Antibody Variants Against Nucleoid-Associated Protein MAE_23910

A tyrosine on a beta strand is the only aromatic residue in a glutamate-rich site on our target, nucleoid-associated protein MAE_23910 from Microcystis aeruginosa.

The target sequence: MAQGQGFGFGLGKIKELQDAFQKAQQVQQGAKVLQEELENMEIPGQSENGLVTVYLSGNQEPRGIEIDPALLSQDLEIVAGSILEAMKVAYDASTETMRSKMEELTSGLNIPSM

The starting antibody Fv: VH: QVQLQESGPGLVKPSETLSLTCTVSGFSLDGVESHWVRQAPGKGLEWLGVINSGGRTFYNTPFTSRLTISVDTSKNQFSLKLSSVTAADTAVYYCARAHRNALQHWGQGTLVTVSS VL: EIVLTQSPDFQSVTPKEKVTITCRASYSVLKYLHWYQQKPDQSPKLLIKHASELESGIPSRFSGSGSGTDFTLTINSLEAEDAATYYCQQSGSYPVTFGQGTKLEIK

Every structure and outcome here is computed, and none has been checked by experiment. HC and LC mark the antibody's heavy and light chains, unmarked residues belong to the target, and numbering runs sequentially along each chain.

1. Q: Would one anticipate weaker predicted binding with methionine in place of HC Asn101? A: No, comparable binding is expected, so the starting design stays. The asparagine, in CDR-H3, hydrogen-bonds to Gln46 through its backbone. Methionine instead rests against Pro44 and Gln46, apparently an even trade.

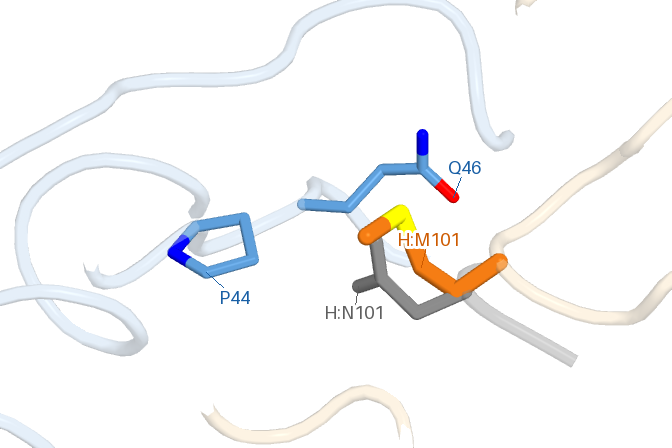
Methionine (orange) in place of HC Asn101 (gray), with target Pro44 and Gln46 (blue). Each close-up shows one of several predicted models, with close polar atoms joined by dashes; only those that persist from model to model count as bonds in the text.

2. Q: Is glutamate in place of HC Phe58 likely to harm binding? A: Yes, it is predicted to be harmful. The CDR-H2 ring lies against Glu42, and the variant cannot be placed reliably. Setting one carboxylate beside another plausibly swaps packing for repulsion.

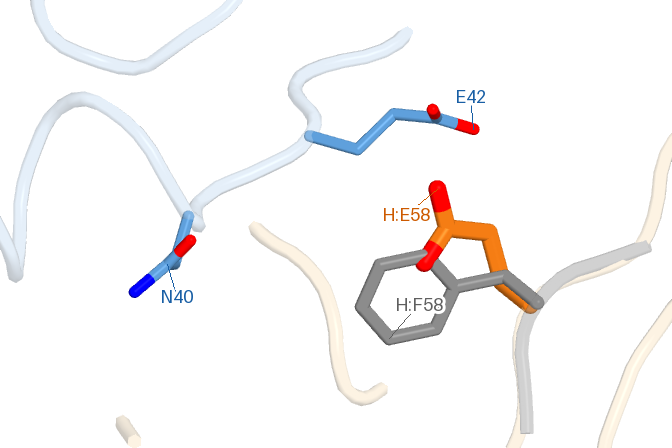
Glutamate in place of HC Phe58, overlaid on the earlier pose, with Asn40 and Glu42.

3. Q: With tryptophan in place of LC Tyr94, does the antibody hold on as well as before? A: No, it is predicted to hold less well. This CDR-L3 tyrosine pairs backbone to backbone with Glu42 and contacts Glu42 and Pro44. The variant's pose is uncertain; perhaps the larger ring does not fit.

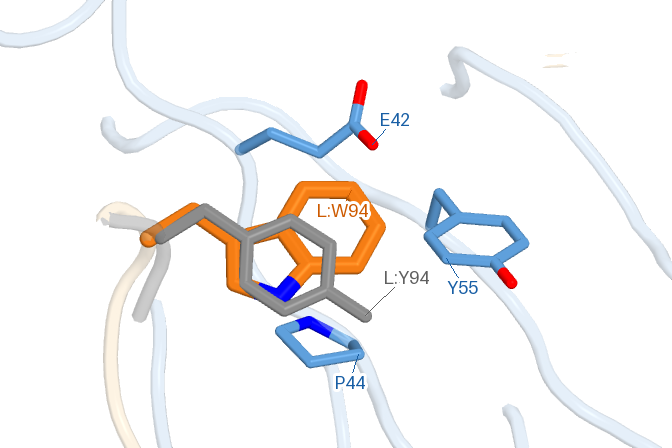
Tryptophan in place of LC Tyr94, overlaid on the earlier pose, with Glu42, Pro44 and Tyr55.

4. Q: Does phenylalanine in place of HC Arg56 raise binding? A: It doesn't; it lowers predicted binding. This CDR-H2 arginine forms a salt bridge with Glu42, leans on Tyr55 and Arg63, and hydrogen-bonds to the Arg63 backbone. No dependable pose emerges with phenylalanine, whose ring can supply neither polar interaction.

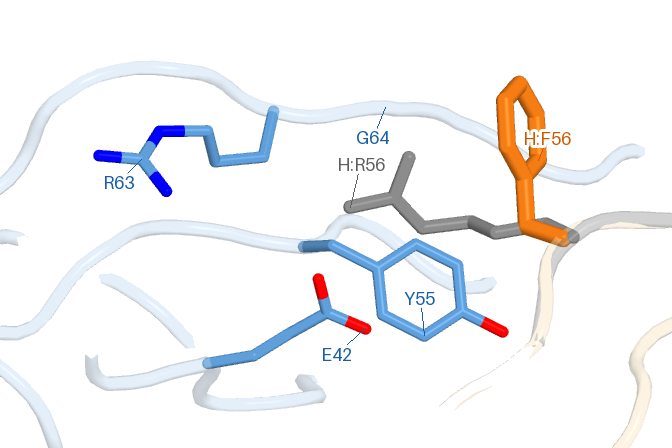
Phenylalanine in place of HC Arg56, overlaid on the earlier pose, with Glu42, Tyr55 and Arg63.

5. Q: Would one anticipate weaker predicted binding with isoleucine in place of LC Ser93? A: No, better binding is expected, and this becomes the best design so far. The CDR-L3 serine only grazes the stretch from Met41 to Pro44. Isoleucine packs against Met41, Ile43 and Thr97, probably burying more nonpolar surface.

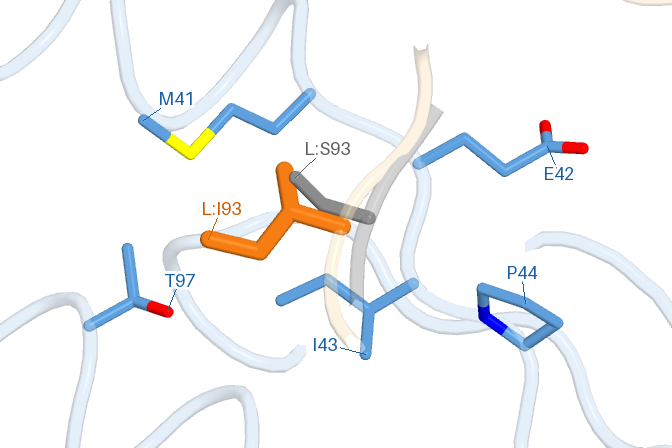
Isoleucine in place of LC Ser93, with Met41 through Pro44 and Thr97.

6. Q: Is alanine in place of HC Gly31 likely to harm binding? A: No, it is predicted to be neutral, and glycine stays. This CDR-H1 glycine brushes Glu66 and Asp68, while alanine finds no lasting contact. HC Asn52 gains a hydrogen bond to Tyr55, without evident benefit.

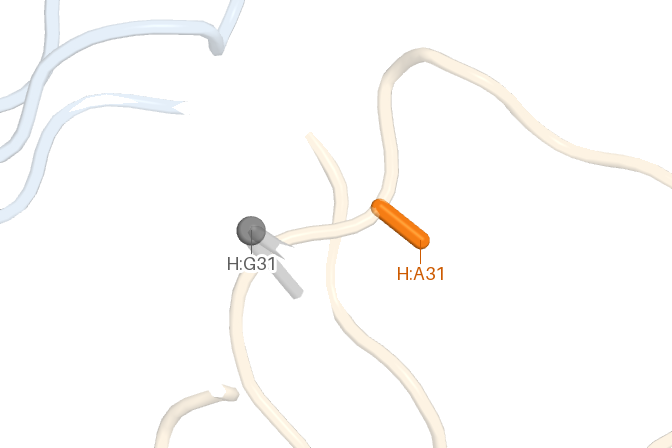
Alanine in place of HC Gly31, with the earlier binder overlaid on the new pose.

7. Q: With alanine in place of HC Asp30, does the antibody still hold on as well? A: Yes, about as well by prediction, and the edit is not kept. In the best design so far, this CDR-H1 aspartate merely skims Asp68 and Pro69. Alanine skims Asp68, so little seems at stake.

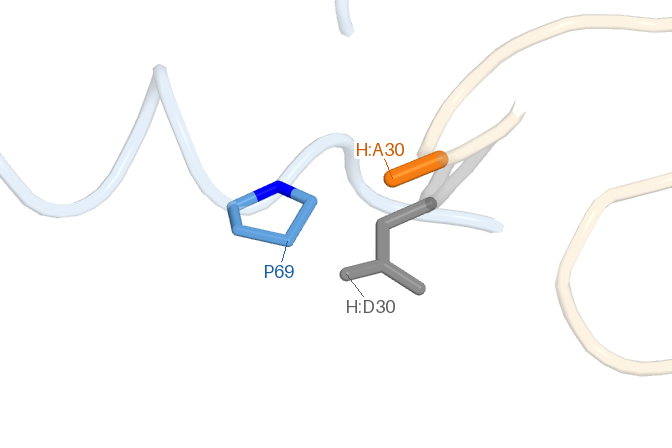
Alanine in place of HC Asp30, with Pro69.

8. Q: Does tyrosine in place of HC Arg56 raise binding? A: It doesn't; predicted binding falls sharply. Arginine pairs with Glu42 and lies against Tyr55, whereas the variant has no trustworthy pose. A hydroxyl on the ring appears to be no substitute for the charge.

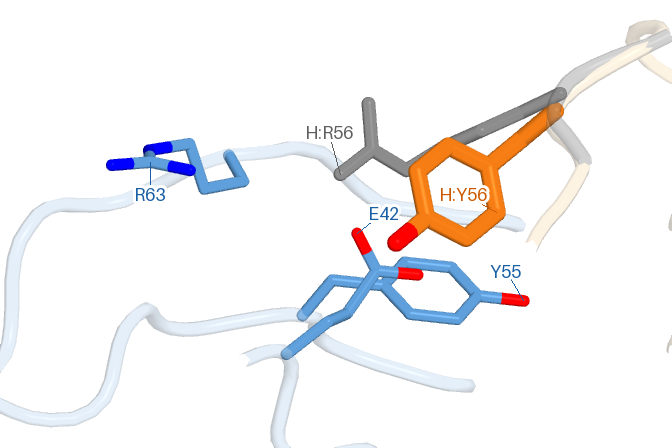
Tyrosine in place of HC Arg56, overlaid on the earlier pose, with Glu42, Tyr55 and Arg63.

9. Q: Would one anticipate weaker predicted binding with phenylalanine in place of LC Tyr27? A: No, comparable binding is expected, and tyrosine stays. From CDR-L1 it contacts Lys101 and hydrogen-bonds to Glu104. Phenylalanine gives up that bond but lies along Ser100 and Lys101, suggesting the hydroxyl is dispensable.

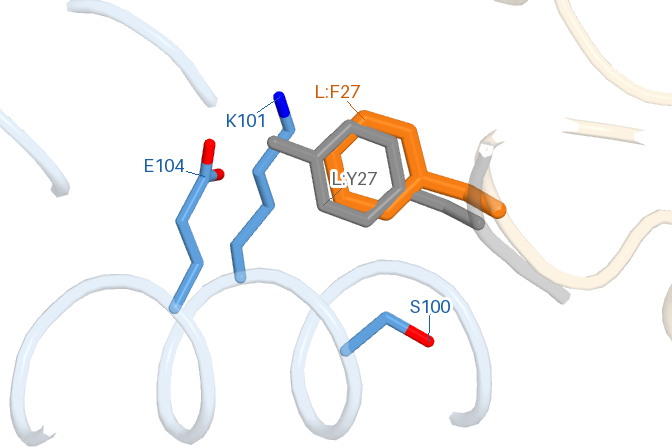
Phenylalanine in place of LC Tyr27, with Ser100, Lys101 and Glu104.

10. Q: Is isoleucine in place of LC Gly92 likely to harm binding? A: No, a large benefit is predicted, and the edit is carried forward. The CDR-L3 glycine scarcely reaches Ile43, Pro44 and Ala93. Isoleucine settles against helical Ala93, plausibly filling a gap. Meanwhile HC Asn52 gains a hydrogen bond to Tyr55, and LC Ile93 loses its packing against Thr97.

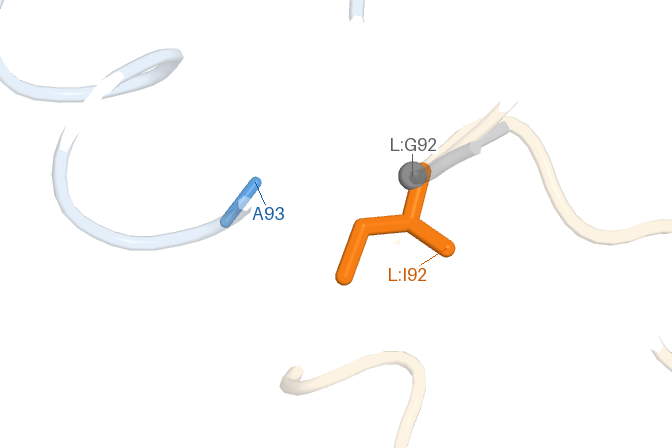
Isoleucine in place of LC Gly92, with Ala93.

11. Q: With serine in place of HC Glu33, does the antibody still hold on as well? A: No, its predicted hold is weaker. The CDR-H1 glutamate hydrogen-bonds to Tyr55 and presses against it; serine seems too short to reach. HC Asp30 also loses its packing against Pro69, although HC Asn101 gains a hydrogen bond to the Pro44 backbone.

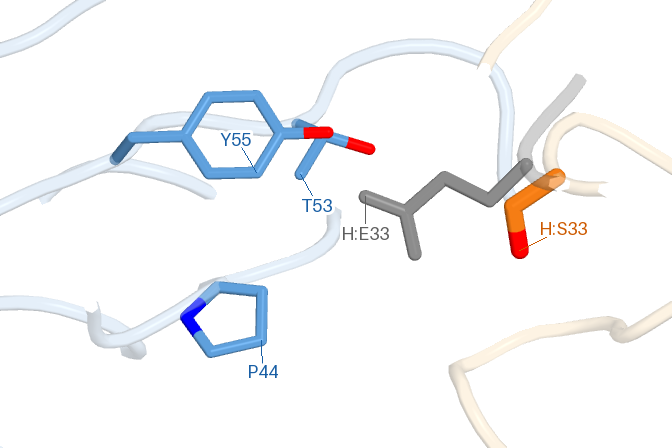
Serine in place of HC Glu33, with Pro44, Thr53 and Tyr55.

12. Q: Does phenylalanine in place of LC Val96 raise binding? A: It does, by prediction, and joins both isoleucines in the best design so far. The CDR-L3 valine has no stable target contact, but the ring reaches Pro44, and aromatics often pack well against proline. HC Asn101 gains a hydrogen bond to the Pro44 backbone, while HC Glu33 stops packing against Tyr55.

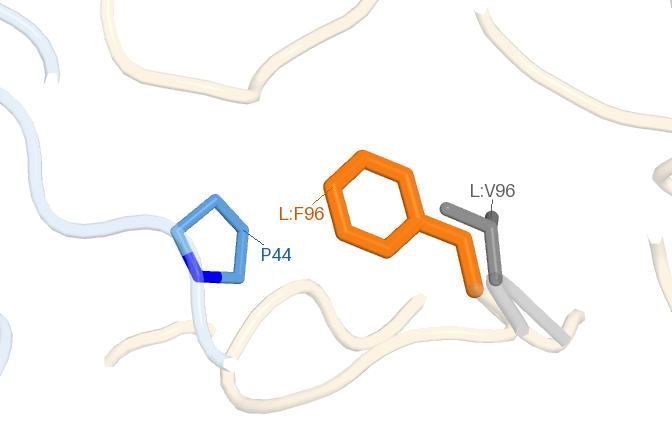
Phenylalanine in place of LC Val96, with Pro44.

13. Q: Would one anticipate weaker predicted binding with serine in place of LC Leu30? A: Yes, binding is predicted to be weaker. The CDR-L1 leucine covers Asp92 and Glu96, probably using the carbon portions of those helical residues. Serine makes no lasting contact, and LC Tyr27 loses its hydrogen bond and packing with Glu104.

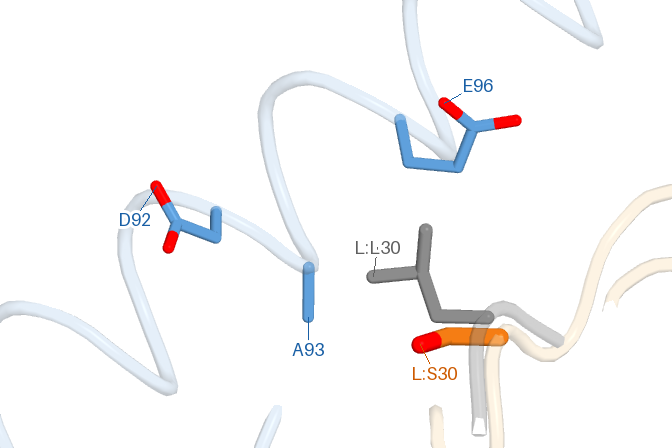
Serine in place of LC Leu30, with Asp92, Ala93 and Glu96.

14. Q: Is phenylalanine in place of LC Tyr94 likely to harm binding? A: No, it is expected to be neutral, and tyrosine remains. The backbone bond to Glu42 survives, as does packing against Glu42 and Pro44. The new ring and HC Glu33 both gain packing against Tyr55, to no clear advantage.

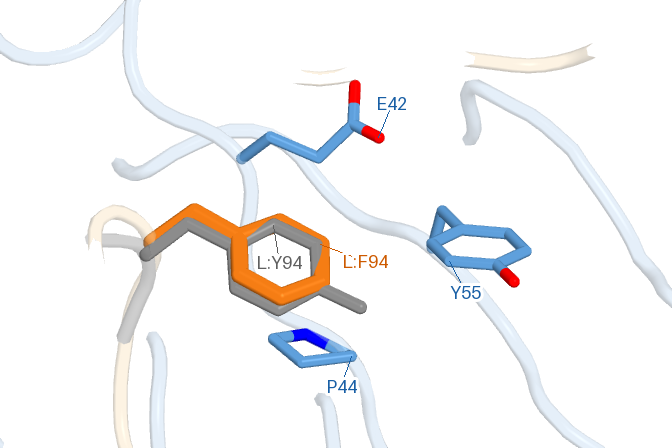
Phenylalanine in place of LC Tyr94, with Glu42, Pro44 and Tyr55.

15. Q: With tyrosine in place of HC Arg56, now alongside LC Ile92 and LC Phe96, does the antibody hold on as well? A: No, it is predicted to hold far less well. Arginine bonds to Glu42 and the Arg63 backbone and rests on Tyr55 and Arg63. The variant again cannot be positioned with confidence, so the added light-chain packing apparently cannot compensate.

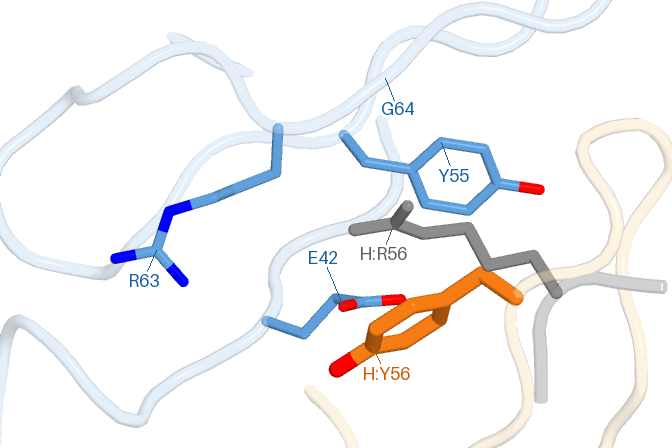
Tyrosine in place of HC Arg56, overlaid on the earlier pose, with Glu42, Tyr55, Arg63 and Gly64.

16. Q: Does glutamine in place of LC Tyr27 raise binding? A: It doesn't; predicted binding is flat, and tyrosine stays. Here tyrosine contacts Ser100 and Glu104, hydrogen-bonding to the latter, while glutamine only brushes Thr97, Ser100 and Lys101. Even the ring seems to contribute little.

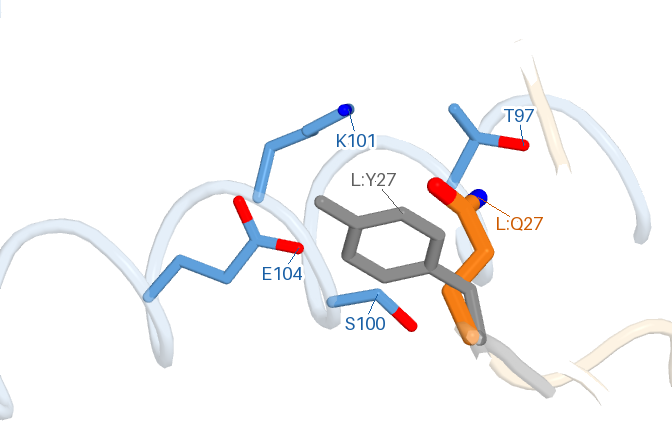
Glutamine in place of LC Tyr27, with Thr97, Ser100, Lys101 and Glu104.

17. Q: Would one anticipate weaker predicted binding with phenylalanine in place of LC Ser91? A: Yes, binding is expected to weaken. Either residue at this CDR-L3 position only grazes Pro44, so the local contacts do not explain the result. LC Leu30 loses its packing against Asp92, which may reflect a shift in the loops.

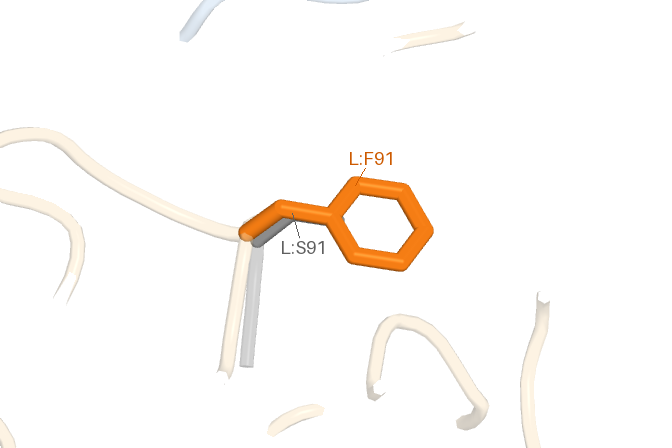
Phenylalanine in place of LC Ser91.

18. Q: Is tryptophan in place of HC Arg56 likely to harm binding? A: Yes, severe harm is predicted. The antibody adopts a different pose, with tryptophan lying against Arg63. Arginine's Glu42 salt bridge, Tyr55 packing and Arg63 backbone bond are gone, again suggesting that aromatic bulk cannot replace them.

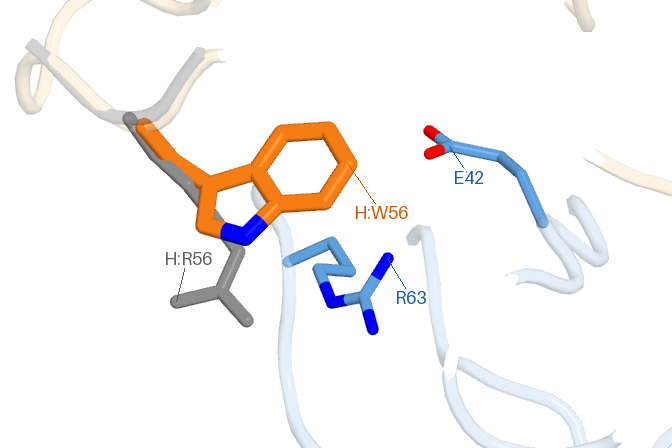
Tryptophan in place of HC Arg56, with Glu42 and Arg63, the earlier binder overlaid on the new pose.

The best design overall: VH: QVQLQESGPGLVKPSETLSLTCTVSGFSLDGVESHWVRQAPGKGLEWLGVINSGGRTFYNTPFTSRLTISVDTSKNQFSLKLSSVTAADTAVYYCARAHRNALQHWGQGTLVTVSS VL: EIVLTQSPDFQSVTPKEKVTITCRASYSVLKYLHWYQQKPDQSPKLLIKHASELESGIPSRFSGSGSGTDFTLTINSLEAEDAATYYCQQSIIYPFTFGQGTKLEIK

It carries isoleucine in place of LC Gly92, isoleucine in place of LC Ser93 and phenylalanine in place of LC Val96. Its interface is modelled with confidence, and its predicted binding is far better than the starting design's.

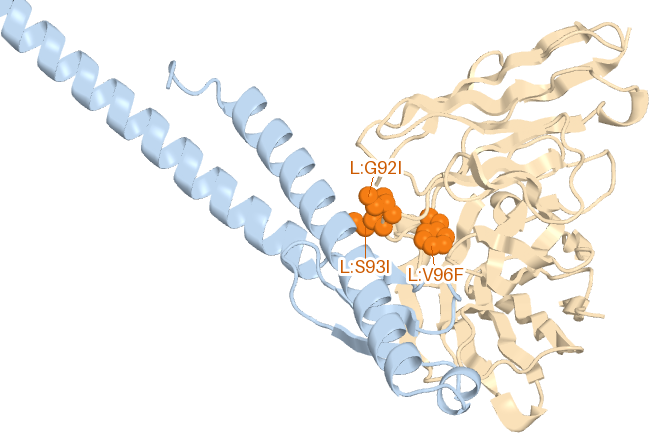
The final complex, with the target pale blue, the binder pale orange and the changed side chains as orange spheres.

What does this target want from a binder? The predictions favor hydrophobic side chains in CDR-L3: isoleucine at LC 92 against Ala93, isoleucine at LC 93 against Met41 and Ile43, and phenylalanine at LC 96 against Pro44. Around Glu42 they favor HC Arg56, HC Phe58, and tyrosine or phenylalanine at LC 94. They also favor keeping HC Glu33 within reach of Tyr55 and LC Leu30 on the helix. HC 30, HC 31, HC 101 and LC 27 tolerate the replacements tried.

The predictions disfavor glutamate at HC 58, serine at HC 33 or LC 30, phenylalanine at LC 91, tryptophan at LC 94 and, above all, an aromatic ring in place of HC Arg56.